Editing an antibody Fv against NusG

The target is the transcription termination/antitermination protein NusG from Clostridia: MSEEAKWYVAHTYSGYEEKVKTDLEKTVKNRNLQDMILEVKYPTEEVVEIREDGKRKVTKRKTYPGYVMVKMFMNDKTWYVVRNTRGVTGFVGPGSKPIPLTDEEVTAMGVERIALKLDVAVGENVRITSGPFENFVGTVKALDPENQKVKLAVLMFGKENMLELDYIAVQKI

The starting Fv, numbered sequentially along each chain, is: VH: QVQLQQPGTELVKPGASVKLSCKASGYTFTYDFMHWVKQRPGQGLEWIGHIYTGDGNTNYNEKFKRMATLTVDKSSSTAYMQLSSLTSEDSAVYYCARDGPDDPFGIGYWGQGTSVTVSS VL: EIQMTQTTSSLSASLGDRVTISCRASQDLYGILNWYQQKPDGTVKLLIYYADNLESGVPSRFSGSGSGTDYSLTISNLEQEDIATYFCQQYFKDIFTFGGGTKLEIK

All structures and binding outcomes here are computed predictions; none has been measured.

Step 1 is heavy-chain Y31→K + P101→D. The old residues make backbone hydrogen bonds to target K19 and K26, respectively. Edited this way, the Fv is predicted to bind more strongly, and both edits carry forward. K31 forms a salt bridge with target E18, while D101 keeps the bond to K26. The new charge pair may explain the gain, though neither edit is tested alone.

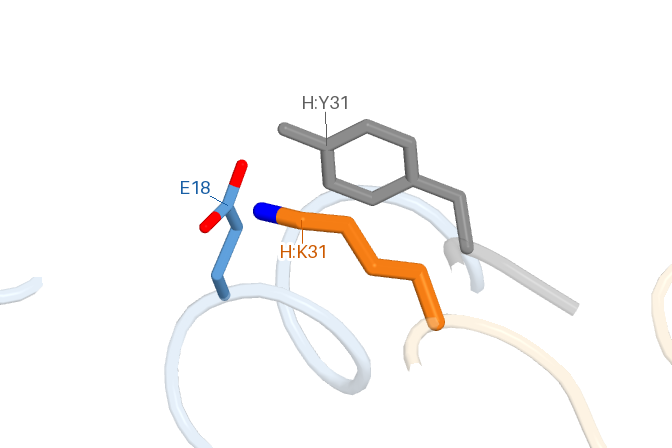
Heavy-chain Y31→K beside target E18, with the old side chain gray, the new one orange and the target blue. These views use one predicted model apiece and draw its polar contacts as dashes; the description keeps to bonds found in a majority of the models.

Step 2 is light-chain Y91→Q + F92→D + D94→N. Y91 rests against target N84 and R86, F92 against target Y80, and D94 has no lasting contact. The predicted result is a gain over the best design so far, and all three edits stay. The Fv shifts, with Q91 and N94 hydrogen-bonding to the target backbone at N84 and V88, and D92 to target Y80. This patch seems to suit polar partners.

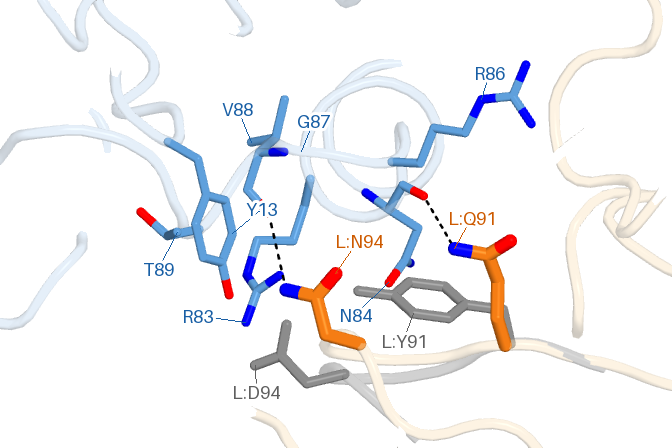
Light-chain Y91→Q + D94→N near target N84, R86 and V88, with the old binder overlaid on the new pose.

Step 3 is heavy-chain F33→M + N57→F + light-chain Y30→V. F33 touches target Y13, Y16 and G87, N57 touches target Y13, and Y30 lies against target D76, K77 and Y80. In the model, this set appears to disfavor binding strongly, and it is dropped. No reliable pose emerges, so lost aromatic packing is only a possible cause.

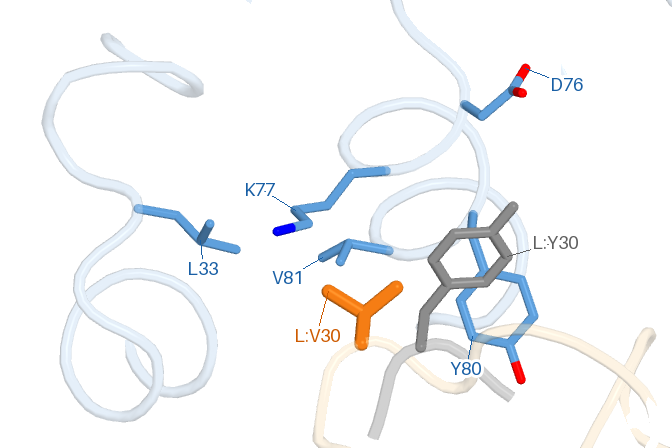
Light-chain Y30→V near target D76, K77 and Y80.

Step 4 is heavy-chain G100→L + D103→Y + G106→L. Both glycines make backbone hydrogen bonds to target R86, which D103 grazes. Per the model, the edits probably impair recognition, so they are set aside. The pose moves, Y103 meets target N30, and neither leucine holds a contact. The added bulk may keep this loop from settling around target R86.

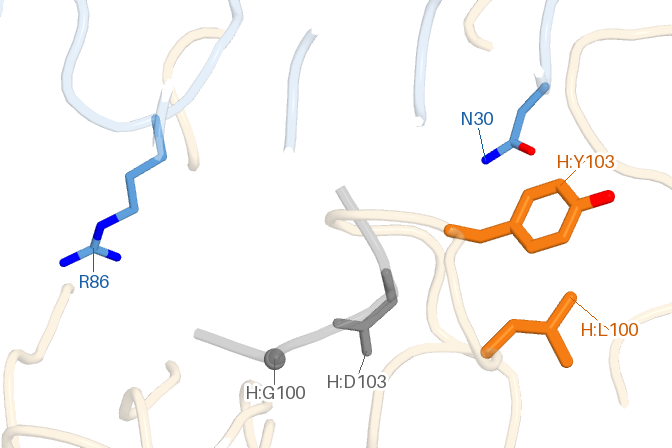
Heavy-chain D103→Y + G100→L with target N30 and R86.

Step 5 is heavy-chain Y52→S + D99→N + light-chain Q91→L. Y52 lies against target Y13 and Y16 and bonds to the nearby backbone, D99 forms a salt bridge with target R86, and Q91 bonds to the backbone of target N84. Under these edits, predicted binding is worse, and none is kept. S52 hydrogen-bonds to target Y16, N99 touches target R86 without the bridge, and L91 contacts target Y80 and N84. Losing a ring and a charge pair plausibly outweighs the new contacts.

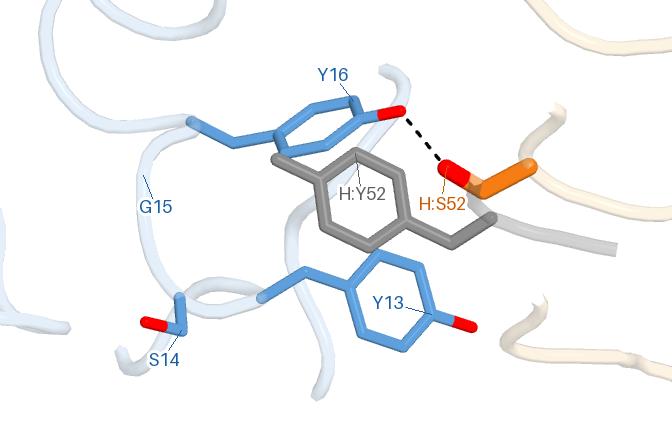
Heavy-chain Y52→S beside target Y13, S14, G15 and Y16.

Step 6 is light-chain N53→S + Q91→Y + N94→S. N53 brushes target N30 and R31, while Q91 and N94 bond to the target backbone. For modelled binding, the combination is detrimental, and it is discarded. Y91 still bonds to target N84, but neither serine holds a contact. Serine at 94 may be too short to reach target V88.

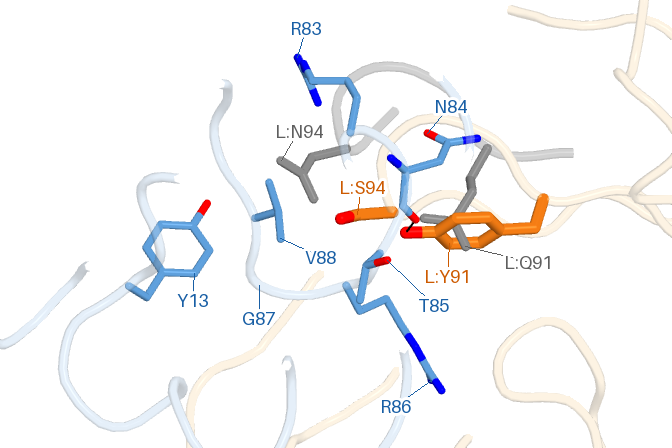
Light-chain Q91→Y + N94→S near target N84, R86 and V88.

Step 7 is heavy-chain D102→N + G106→N. D102 holds target K26 through a salt bridge and a backbone hydrogen bond, and G106 makes a backbone bond to target R86. So edited, the Fv is expected to bind less strongly, and the pair is dropped. N102 bonds to target N30 instead, and N106 has no stable partner. Either the lost charge or the lost glycine flexibility could be responsible.

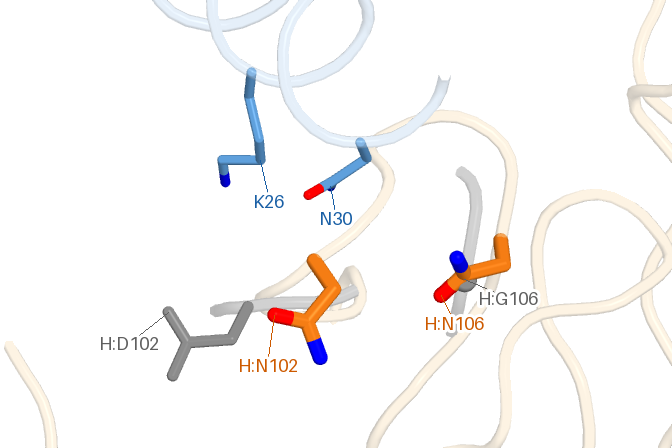
Heavy-chain D102→N + G106→N with target K26 and N30, the old binder overlaid on the new pose.

Step 8 is heavy-chain D101→L + light-chain Q27→I + D92→N. D101 now only skims target K19, D23 and R86; Q27 grazes target Y80, to which light-chain D92 hydrogen-bonds. The computed result is a loss relative to the best design so far, which stands. L101 rests on target Y16 and K19, I27 stays peripheral, and N92 contacts target Y80 and N84. Removing acids near a basic surface may cost more than the new packing returns.

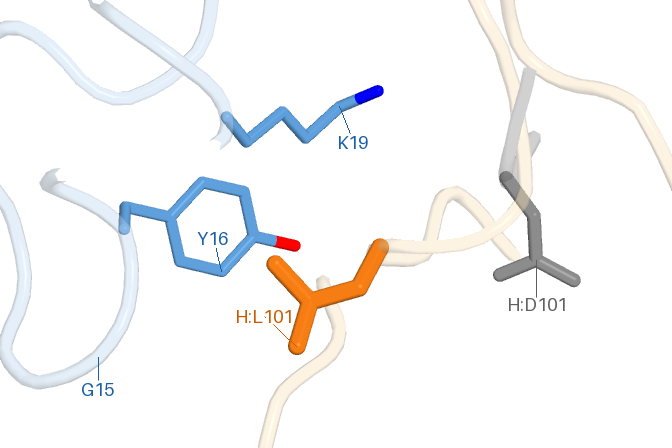
Heavy-chain D101→L near target G15, Y16 and K19, with the old binder overlaid on the new pose.

Step 9 is heavy-chain G100→A, at a glycine with a backbone bond to target R86. Taken on its own, the edit appears binding-neutral in the model, and glycine stays. A100 loses that bond while other contacts rearrange, with heavy-chain H50 meeting target R86. The bond therefore seems dispensable or replaceable.

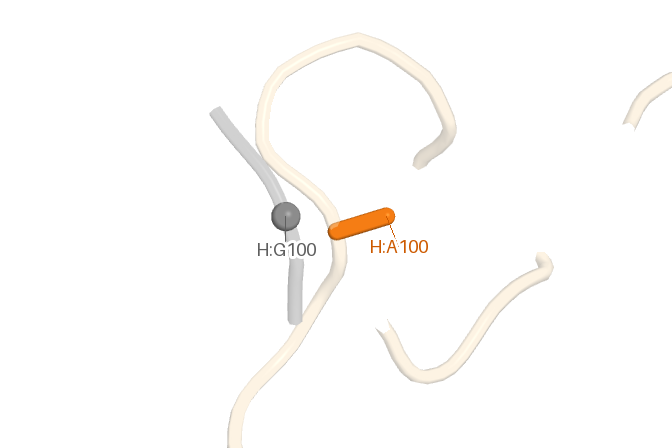
Heavy-chain G100→A, with the old binder overlaid on the new pose.

Step 10 is light-chain N53→D, where the asparagine lightly touches target N30 and R31. Per the model, it probably enhances recognition, and it carries forward. D53 forms a salt bridge with target R31. Since the side chain is nearly the same size and other contacts hold, charge is the likely reason.

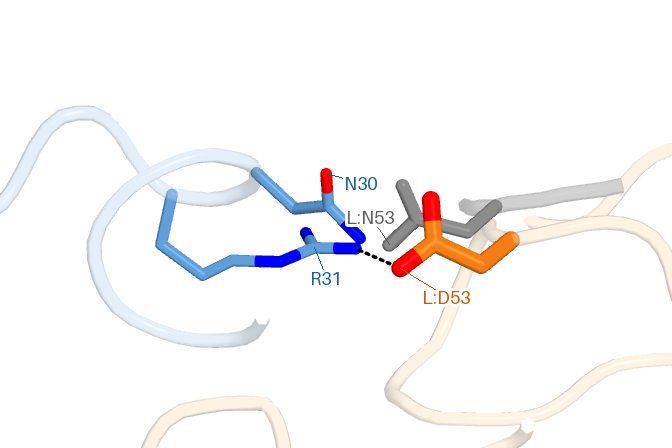
Light-chain N53→D beside target N30 and R31.

Step 11 is heavy-chain D102→K, replacing a residue with a backbone bond to target K26. Under this edit, predicted binding is far worse, so aspartate stays. K102 bonds to target N30 instead, and heavy-chain F33 and Y52 lose target Y13. Repulsion from target K26 may displace the loop, consistent with a preference for an acid here.

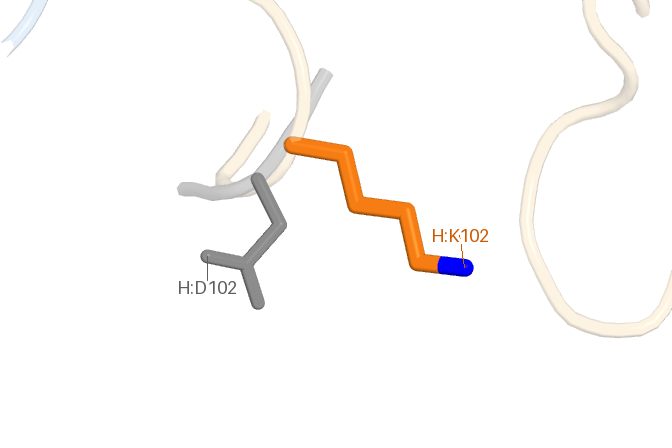
Heavy-chain D102→K, with the old binder overlaid on the new pose.

Step 12 is heavy-chain G106→P, at a glycine now in only glancing contact with target R86. For predicted binding, the edit is severely detrimental, and it is rejected. There is no dependable pose to explain why, but the loop may need glycine's small size or backbone freedom.

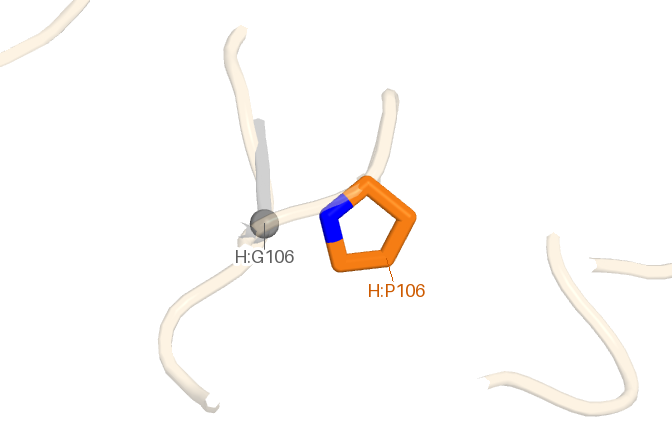
Heavy-chain G106→P in close-up.

Step 13 is heavy-chain T30→N + F105→Y + light-chain K93→N. T30 has no regular partner, F105 lies against target N84 and T85, and K93 touches target R83 and makes a backbone bond to target N84. With these edits, the Fv is predicted to bind more strongly, and all are kept. Heavy-chain N30 remains unengaged, Y105 moves onto target T27, and N93 adds a hydrogen bond to target R83. Removing a positive charge beside that arginine may help, though the contributions cannot be separated.

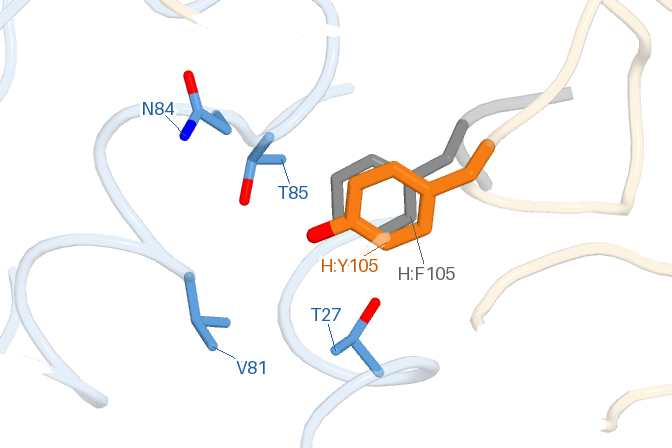
Heavy-chain F105→Y among target T27, V81, N84 and T85.

Step 14 is light-chain I32→R, where isoleucine sits against target Y80. The computed result is a large loss relative to the best design so far, so isoleucine stays. No trustworthy pose is available, but a long, positive side chain may fit poorly between target Y80 and R83.

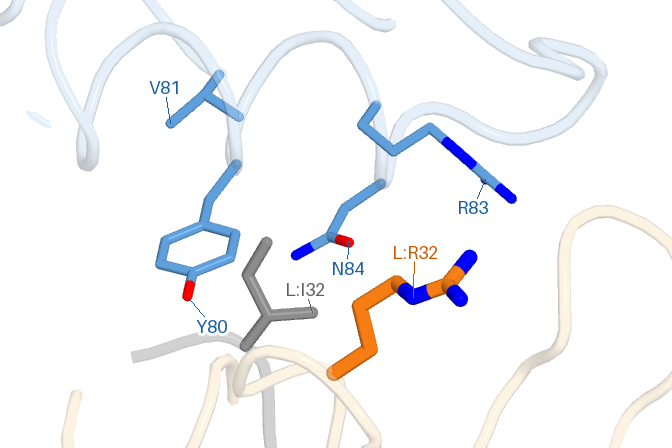
Light-chain I32→R near target Y80, V81, R83 and N84.

Step 15 is heavy-chain D102→F + G106→K + light-chain Y50→D. D102 bonds to target K26, G106 skims target R86, and Y50 lies against target T27 and R31. Together, the edits appear to disfavor modelled binding heavily, and they are dropped. In a shifted pose, F102 touches target K26, K106 holds no contact, and D50 forms a salt bridge with target R31. That bridge seemingly cannot offset the altered loop and lost aromatic packing.

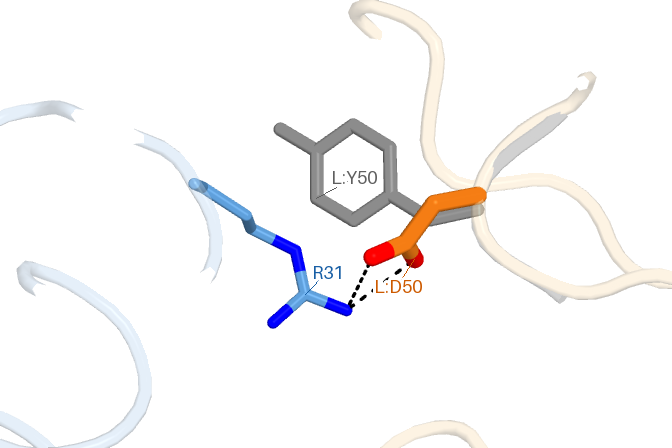
Light-chain Y50→D beside target R31, with the old binder overlaid on the new pose.

The best design overall combines steps 1, 2, 10 and 13, and is predicted to bind far better than the start, with a confidently modelled interface: VH: QVQLQQPGTELVKPGASVKLSCKASGYTFNKDFMHWVKQRPGQGLEWIGHIYTGDGNTNYNEKFKRMATLTVDKSSSTAYMQLSSLTSEDSAVYYCARDGDDDPYGIGYWGQGTSVTVSS VL: EIQMTQTTSSLSASLGDRVTISCRASQDLYGILNWYQQKPDGTVKLLIYYADDLESGVPSRFSGSGSGTDYSLTISNLEQEDIATYFCQQQDNNIFTFGGGTKLEIK

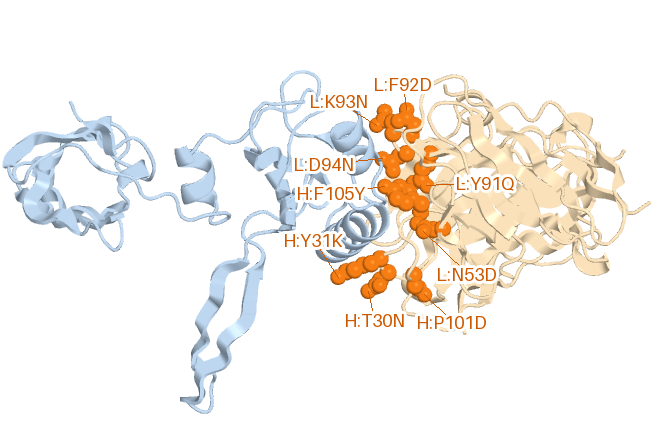
The final complex, with the target pale blue, the binder pale orange and side chains that differ from the start as orange spheres.

Against NusG, the predictions favor acids facing the target's basic residues: heavy-chain D99 at R86 and D102 near K26, and light-chain D92 at R83 and D52 and D53 at R31. Of these, D53 and D102 have support from single edits. They also favor aromatic or hydrophobic packing, with heavy-chain F33 and Y52 on target Y13 and Y16, light-chain Y30 and I32 on target Y80, and heavy-chain Y105 and light-chain Y50 on target T27. Neutral amides at light-chain 91, 93 and 94 appear to suit the target stretch from R83 to V88, though that evidence comes from combined edits.

The predictions favor keeping heavy-chain 100 small and heavy-chain 106 as glycine. They disfavor positive charge at heavy-chain 102 or light-chain 32, and combinations that strip the rings from heavy-chain 33 or 52 or light-chain 30 or 50, even when a new salt bridge forms.